The target is the XdhC-CoxI domain-containing protein from Halanaerobium.

Target sequence: MRKNYLEKIIELKKEEIKLARAFIIKAKSSSPRNVGAEMLITENGETFGTIGGGTDEKTIIEKAINLIDEQRSEKIKLSLTRKEAADIGWVCGGQIEVFIQII

Starting antibody Fv, numbered sequentially along each chain: VH: EVQLVQSGAEVKKPGSSVKVSCKASGYTSDKYQTHWVRQAPGQGLEWIGEIFHQGGFAKYNQKFKDRATLTVDKSTSTAYMELSSLRSEDTAVYYCARVDTRDGALKMDVWGQGTLVTVSS VL: DIQMTQSPSSVSASVGDRVTITCKASQSVKTRLAWYQQKPGKSPKLLIYKGNNLASGVPSRFSDSGSGTDFTLTISSLQPEDFATYFCQQTSNSPWTFGGGTKVEIK

Backbone model:
Amino acid sequence: MRKNYLEKIIELKKEEIKLARAFIIKAKSSSPRNVGAEMLITENGETFGTIGGGTDEKTIIEKAINLIDEQRSEKIKLSLTRKEAADIGWVCGGQIEVFIQII
Amino acid sequence: EVQLVQSGAEVKKPGSSVKVSCKASGYTSDKYQTHWVRQAPGQGLEWIGEIFHQGGFAKYNQKFKDRATLTVDKSTSTAYMELSSLRSEDTAVYYCARVDTRDGALKMDVWGQGTLVTVSS
Amino acid sequence: DIQMTQSPSSVSASVGDRVTITCKASQSVKTRLAWYQQKPGKSPKLLIYKGNNLASGVPSRFSDSGSGTDFTLTISSLQPEDFATYFCQQTSNSPWTFGGGTKVEIK
Repeated sequence: MRKNYLEKIIELKKEEIKLARAFIIKAKSSSPRNVGAEMLITENGETFGTIGGGTDEKTIIEKAINLIDEQRSEKIKLSLTRKEAADIGWVCGGQIEVFIQII
Repeated sequence: EVQLVQSGAEVKKPGSSVKVSCKASGYTSDKYQTHWVRQAPGQGLEWIGEIFHQGGFAKYNQKFKDRATLTVDKSTSTAYMELSSLRSEDTAVYYCARVDTRDGALKMDVWGQGTLVTVSS
Repeated sequence: DIQMTQSPSSVSASVGDRVTITCKASQSVKTRLAWYQQKPGKSPKLLIYKGNNLASGVPSRFSDSGSGTDFTLTISSLQPEDFATYFCQQTSNSPWTFGGGTKVEIK
């Protein structure tokens, strides 16, 4: 799994495609399985991997595309509604912190 | 084979809005962006923004961010560009163009035929 | 925003001539430059993208040289169908920006 992810990064860097990694660094919920989940986002919006799906993943992808333009890494805090939290297996609303790293 | 067909010409009054459609045919993947570019009469090309068909993510030229809205309808393979608070200087031919995201080439390889929007009092 | 400056704004040439058009970026775009041809009343047509990659169906008389900030489109032997306006475009940074255009006219 991590080998395929790294091989994809190498491939994209050889093609000079601008990239970001997004990974969950903190989750205020009953489900610790989301911490450490990561995905790769290209400047064109193509993605590899997942941080759990749903509406928060779309928000992270949009932010990453803009941060790639700025060539800037950033920590982002997202608050989930009860519905959004349920979509990722949480009992109620909560917060995640995602780091978007330019690579 | 791949075609982008745009809606017809429009005449608008200042202060109104226009919504231009761009229907894709002959393309079976949603892994592409639709870009919007305009050309005022006798002038060069100006990029308005882009939208990813698969995810619906839009990015805008800051010049247009407050007035332009890009959307997609995946069921009909149609992209839309809406421009509000129209002024006479918005008179232009508006083009949609495709960028295939799978090959990293960053090229506008298929263009719509253009939609003339005329803004006059 | 990256400013793209094309020169000349127009050129008069005869069939068979070698035509060069320059495009200068206000900051490096590396190889992320494209060239388009546009005839009156028509949509732009992609010629060259991301360095010296010819788009499908584009004749080999079209070529691009340069990187970073200075790029040159060359038409090695001008044909009757090449009389048109040519635009460069950078795809390095949002917003994507175009040069002002170069009109290639019959002498």

All structures and binding outcomes here are computed predictions, and none has been measured.

The first step is VH G104→D, in CDR-H3, where the glycine only grazes I17 and N44 of the target. Predicted affinity falls, and the starting design remains the parent. The variant cannot be placed on the target with confidence, so there are no new contacts to read. One possibility is that a carboxylate is unwelcome so close to the target's nonpolar I17 and acidic E15.

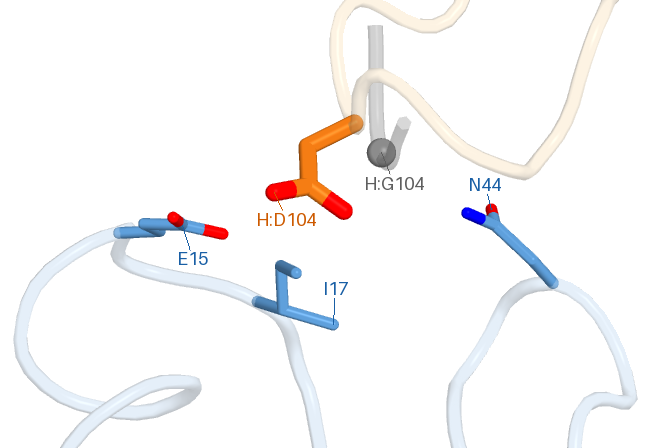
VH G104→D beside target E15, I17 and N44, with the old side chain in gray, the new one in orange and target residues in blue. Only one of the repeated predictions is pictured each time, with dashes for its possible hydrogen bonds; the discussion ignores those that don't recur across predictions.

Next, VH K59→S replaces a CDR-H2 lysine that forms a salt bridge with target D69. The change is predicted to impair binding severely and is dropped. Again no reliable pose emerges. Serine has neither the charge nor the reach to pair with that helical aspartate, which suggests that the salt bridge is an important anchor.

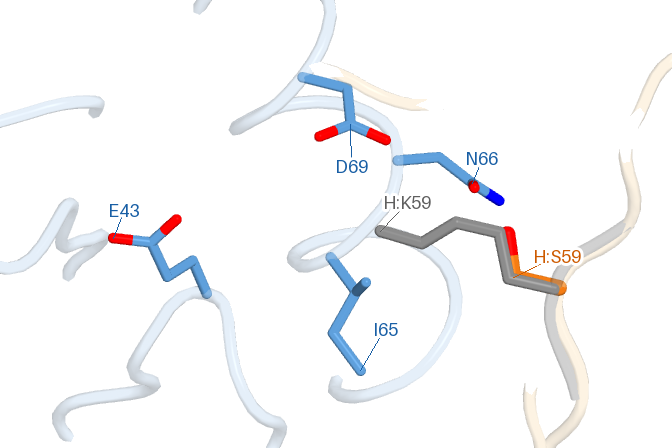
VH K59→S laid onto the parent's pose, with target E43, I65, N66 and D69.

VH R102→Y exchanges a CDR-H3 arginine that makes only glancing contact with target E46. The calculation disfavors it, and the parent stands. With the variant's pose uncertain and the old contact so slight, the contacts do not explain the loss. The arginine may offer longer-range attraction to this acidic surface, or help hold the loop in shape.

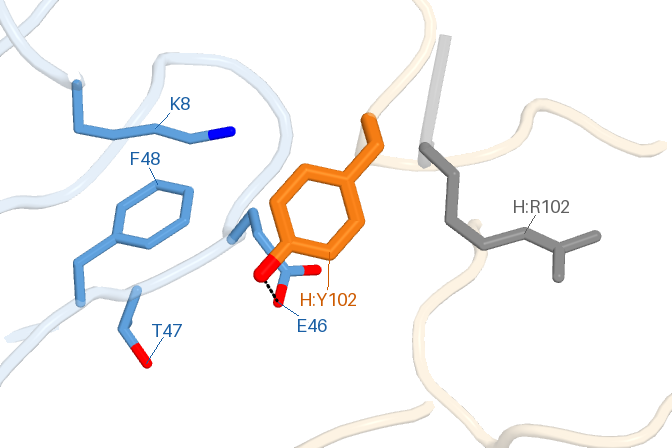
VH R102→Y near target K8, E46, T47 and F48.

In CDR-H2, VH F52→Y adds a hydroxyl to a ring that rests against target N44, G45 and I65. The change is predicted to be neutral and is not kept. The pose shifts, leaving the tyrosine just brushing N44 and G45 while VH F57 takes up contact with I65. The neighboring ring may be making up for the packing lost at position 52.

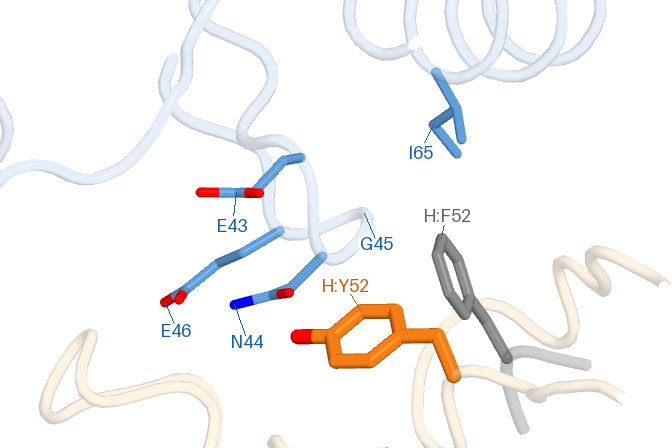
VH F52→Y with target residues E43 to E46 and I65.

VH G104→L puts a branched, nonpolar side chain on the glycine that skims target I17 and N44. Predicted affinity rises, and this variant becomes the parent. The leucine lies against target E11, L12, E15 and I17, where a helix runs into a loop. Elsewhere, VH L106 now meets target I17, VH F57 meets I65 and VL K30 meets E16, while VL R32 no longer sits close to the like charge of target K18. The likely gain is burial of a hydrophobic patch formed by L12, I17 and the aliphatic stems of the glutamates. Such a patch, with its acidic rim, would also account for the poor showing of aspartate here.

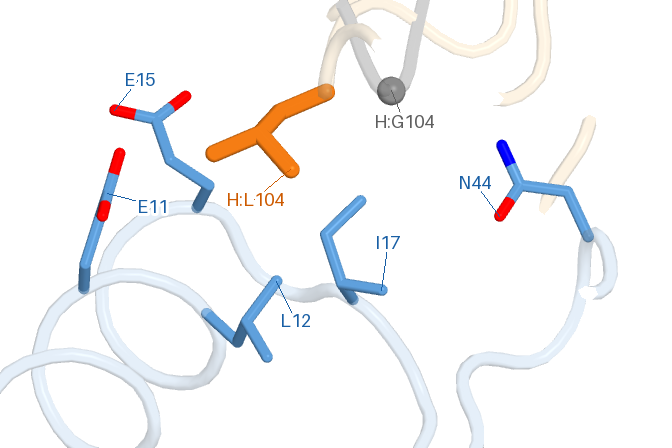
VH G104→L among target E11, L12, E15, I17 and N44.

VL T31→S removes a methyl group in CDR-L1. The threonine leans on target E16 and hydrogen-bonds to it through both backbone and side chain. Predicted affinity holds steady, so the parent keeps threonine. Serine preserves the hydrogen bonds and gives up only the packing, which implies that the methyl contributes little.

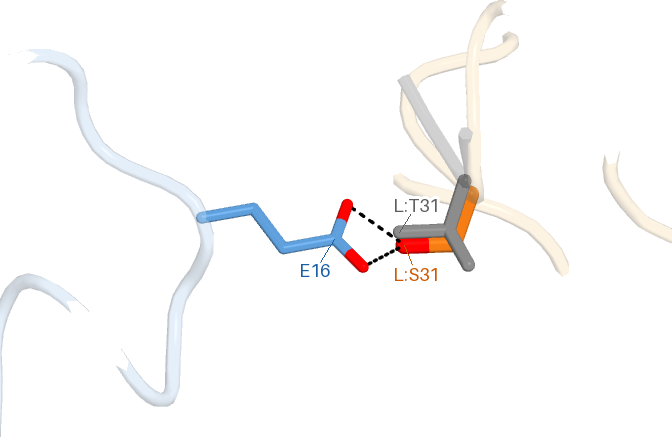
VL T31→S next to target E16.

The next step, VL S92→W, alters a CDR-L3 residue whose backbone hydrogen-bonds to target K18. It is predicted to improve binding and is carried forward along with VH L104. The backbone bond survives, and the indole now lies against target E16 and K18. Both residues are charged at the tip but have methylene groups beneath, and a broad ring probably gains by covering that surface, which serine is too small to do.

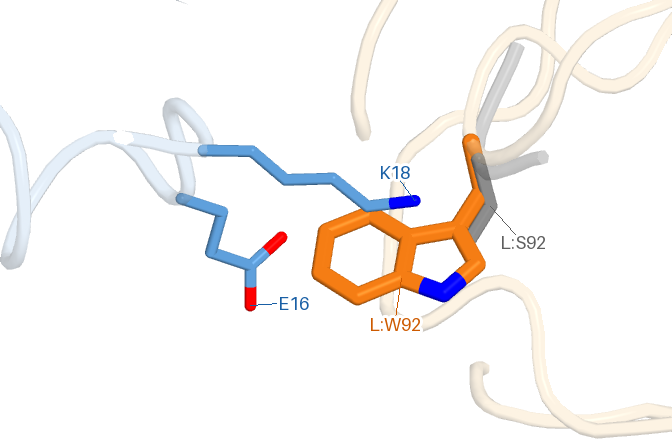
VL S92→W with target E16 and K18.

Further along that loop, VL S94→G removes a side chain at a position in marginal contact with target D69. The calculation is indifferent, and the parent is unchanged. Glycine makes no persistent contact with the target, although VH F52 picks up packing against target N44 and I65, and VH T101 gains a backbone hydrogen bond to N44. These adjustments bring no net benefit, and the serine appears to be peripheral.

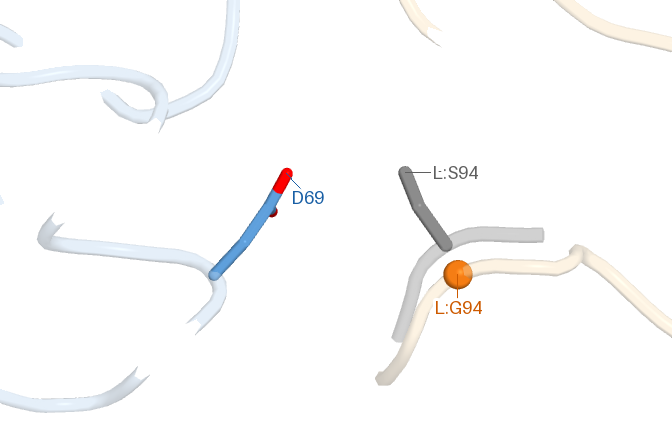
VL S94→G near target D69.

VH G55→Y places an aromatic ring at a CDR-H2 position that has no lasting contact with the target. The calculation favors the change, and it joins the parent. The tyrosine packs against target G45, K58 and I61, bridging a strand and a helix. Its hydroxyl hydrogen-bonds to the backbone of G45, and its own backbone bonds to K58. VH F52 also gains packing against target N44 and I65, while VH Q33 loses its hydrogen bond to the N44 backbone. Filling the space that glycine leaves empty seems the likeliest benefit, though this step alone cannot separate packing from hydrogen bonding.

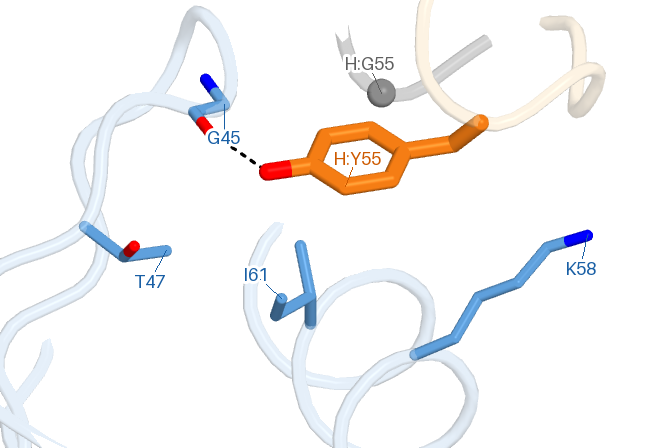
VH G55→Y with target G45, T47, K58 and I61.

VH Y55→S then exchanges that tyrosine, with its contacts to target G45, K58 and I61, for a small residue that also bears a hydroxyl. This is predicted to be deleterious, and tyrosine stays. Serine scarcely reaches K58, and its neighbors loosen too, with VH F52 coming off target N44 and I65 and VH F57 off I61. New contacts from VH K59 to target I65 and from VH T101 to E46 evidently do not compensate. The position appears to need bulk, perhaps partly to keep the adjacent rings seated.

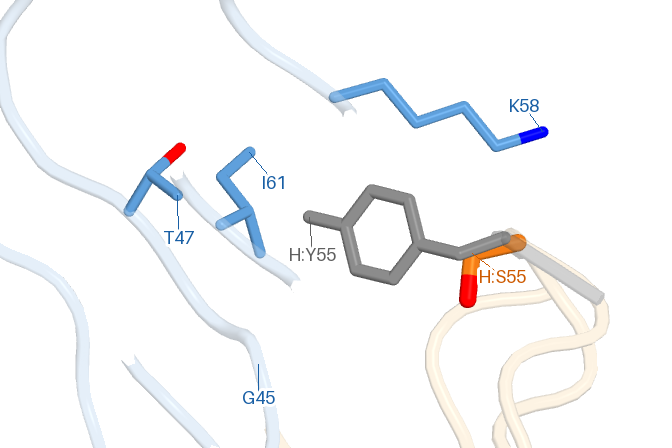
VH Y55→S beside target G45, T47, K58 and I61.

Back in CDR-L3, VL W92→Y substitutes a smaller aromatic for the indole that covers target E16 and K18. Predicted binding is about the same, and tryptophan is retained. Tyrosine keeps the backbone hydrogen bond and the packing with K18 but lets go of E16. Meanwhile VH T101 gains a hydrogen bond to target E46, and VL K50 packs against E15. A ring over K18 may be sufficient, or those gains may offset the lost contact.

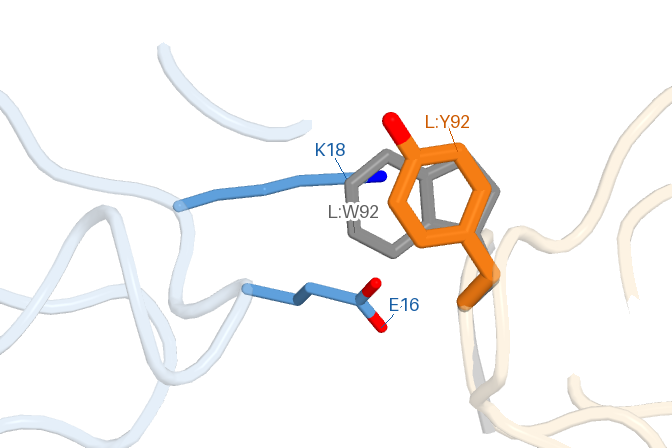
VL W92→Y alongside target E16 and K18.

VH L106→I moves the branch point of a CDR-H3 side chain that sits against target I17 and N44. The change is predicted to be neutral and is not adopted. Isoleucine still touches I17 but trades N44 for E43. Around it, VH Q33 regains its bond to the N44 backbone, VH T101 packs against target G45 and E46, and VH K31 loses a salt bridge to E46. Either aliphatic isomer seems able to cover I17 adequately.

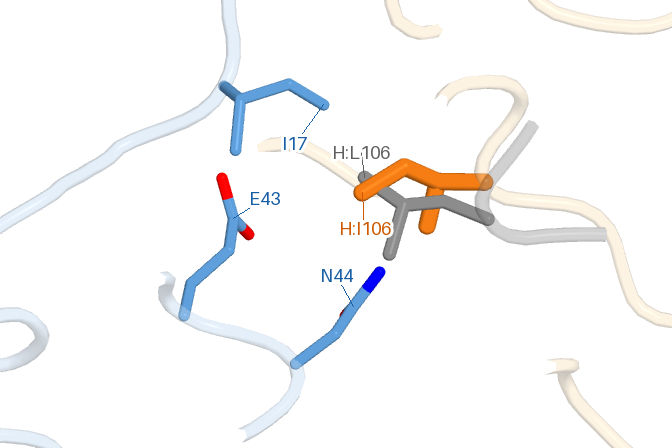
VH L106→I with target I17, E43 and N44.

With VH Y55→L, an aliphatic side chain replaces the ring that spans target G45, K58 and I61. There is no appreciable shift in predicted affinity, and the parent keeps tyrosine. Leucine retains the packing and backbone hydrogen bond with K58 but not the contacts with G45 and I61, and VH F57 also loses I61. Set beside the serine result, this suggests that enough nonpolar bulk against K58 matters more than aromaticity.

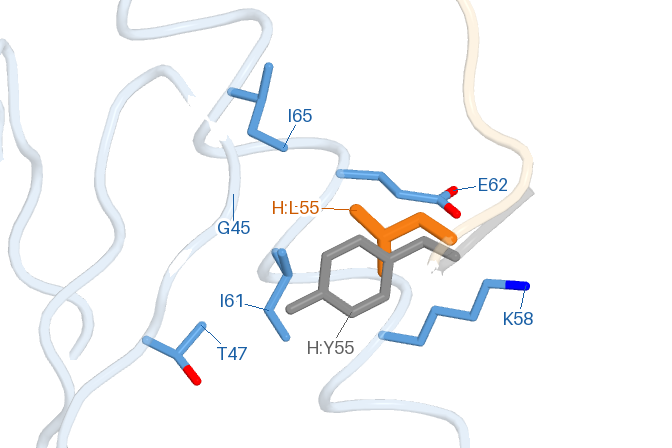
VH Y55→L among target G45, T47, K58, I61, E62 and I65.

VH Y55→F removes only the hydroxyl, the group that bonds to the backbone of target G45. The calculation neither favors nor disfavors it, so tyrosine again remains. Phenylalanine packs against target G45, K58 and I61 as before and keeps the backbone bond to K58. This is a clean comparison, and it indicates that the hydroxyl adds little, possibly because its hydrogen bond merely repays the cost of taking it out of water.

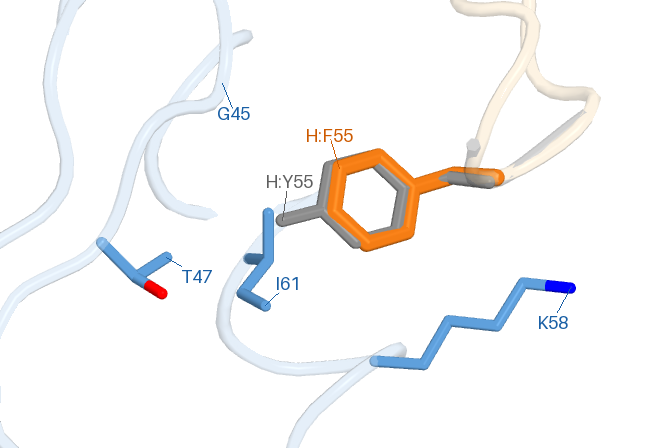
VH Y55→F near target G45, T47, K58 and I61.

VH L106→Y brings a phenol to the place where leucine contacts target I17 and N44. The change is predicted to impair binding and is set aside. Tyrosine reaches I17, E43 and N44, and there are new contacts from VH K59 to target I65 and from VH T101 to E46. However, VH L104 loses its packing against target E15. The larger ring may nudge that leucine off its patch, something isoleucine at 106 does not appear to do. Touching more residues need not mean a better fit.

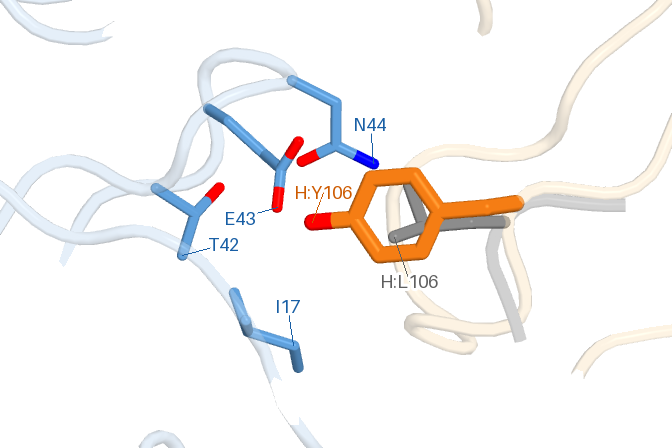
VH L106→Y with target I17, T42, E43 and N44.

VH F52→W enlarges the CDR-H2 ring that lies on target N44, G45 and I65. Predicted affinity is essentially unchanged, and phenylalanine stays. Tryptophan packs against N44 and I65 and donates a hydrogen bond to the N44 backbone, but gives up G45, while VH K59 adds packing against target D69. Together with the earlier tyrosine variant, this points to a site that accommodates different aromatic rings without much preference.

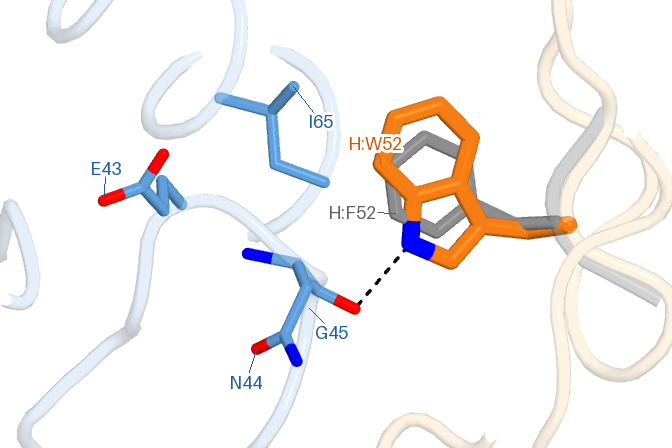
VH F52→W beside target E43, N44, G45 and I65.

VH D100→N neutralizes a CDR-H3 aspartate that is only lightly in touch with target N44. The predicted effect on binding is negligible, and the parent stands. Asparagine makes the same faint contact. VH T101 moves its packing from N44 to target G45 and E46, VH Q33 bonds to the N44 backbone, and VH K31 loses its salt bridge to E46. Removing a negative charge is apparently not enough to help when the residue hardly engages the target.

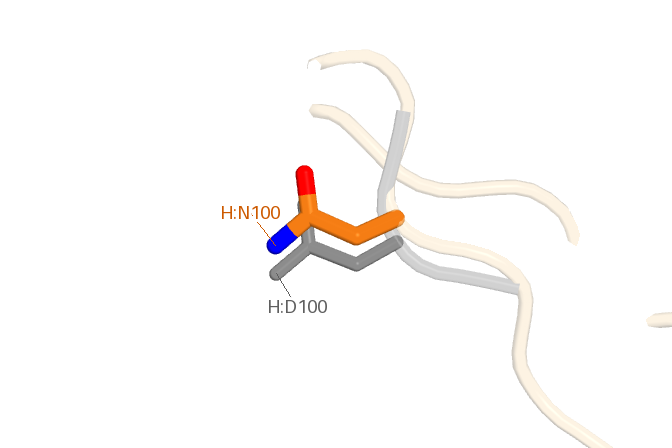
VH D100→N, with no target residue close enough to be drawn.

The best design overall carries VH G55→Y, VH G104→L and VL S92→W. Its predicted binding is far better than that of the start, and its interface is modelled with confidence.

Final sequence: VH: EVQLVQSGAEVKKPGSSVKVSCKASGYTSDKYQTHWVRQAPGQGLEWIGEIFHQYGFAKYNQKFKDRATLTVDKSTSTAYMELSSLRSEDTAVYYCARVDTRDLALKMDVWGQGTLVTVSS VL: DIQMTQSPSSVSASVGDRVTITCKASQSVKTRLAWYQQKPGKSPKLLIYKGNNLASGVPSRFSDSGSGTDFTLTISSLQPEDFATYFCQQTWNSPWTFGGGTKVEIK

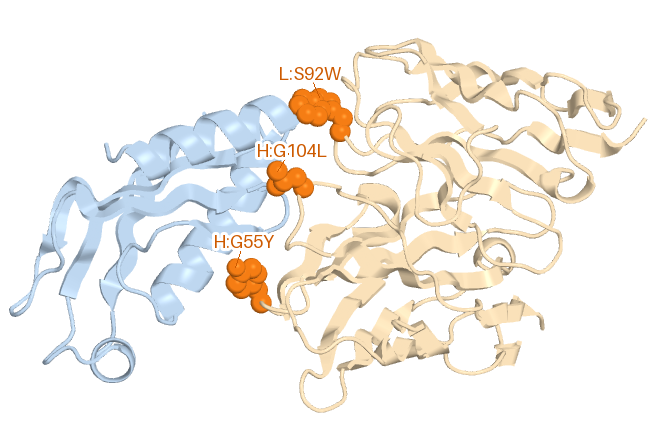
The final complex, with the target in pale blue, the binder in pale orange and the side chains that differ from the start as orange spheres.

On this highly charged target, the predictions favor nonpolar bulk laid against the stems of charged residues and the hydrophobic residues between them. Leucine is the best of those tried at VH 104, over target E11, L12, E15 and I17, with leucine or isoleucine at VH 106 also covering I17. VH 55 calls for a sizeable side chain against target K58, and tyrosine, phenylalanine and leucine serve about equally. VL 92 does well with tryptophan or tyrosine over target K18. VH 52 accepts phenylalanine, tyrosine or tryptophan, next to VH F57 on the helix bearing target I61, E62 and I65.

Among the polar contacts, the predictions most strongly favor keeping VH K59 paired with target D69. Threonine or serine at VL 31 supplies hydrogen bonds to target E16. The final model also has salt bridges from VH K31 to target E46, VL R32 to E43 and VL K50 to E15, though no step changes those residues. The changes the predictions advise against are an aspartate at VH 104, a very small residue at VH 55, a tyrosine at VH 106 or in place of VH R102, and above all the loss of the lysine at VH 59.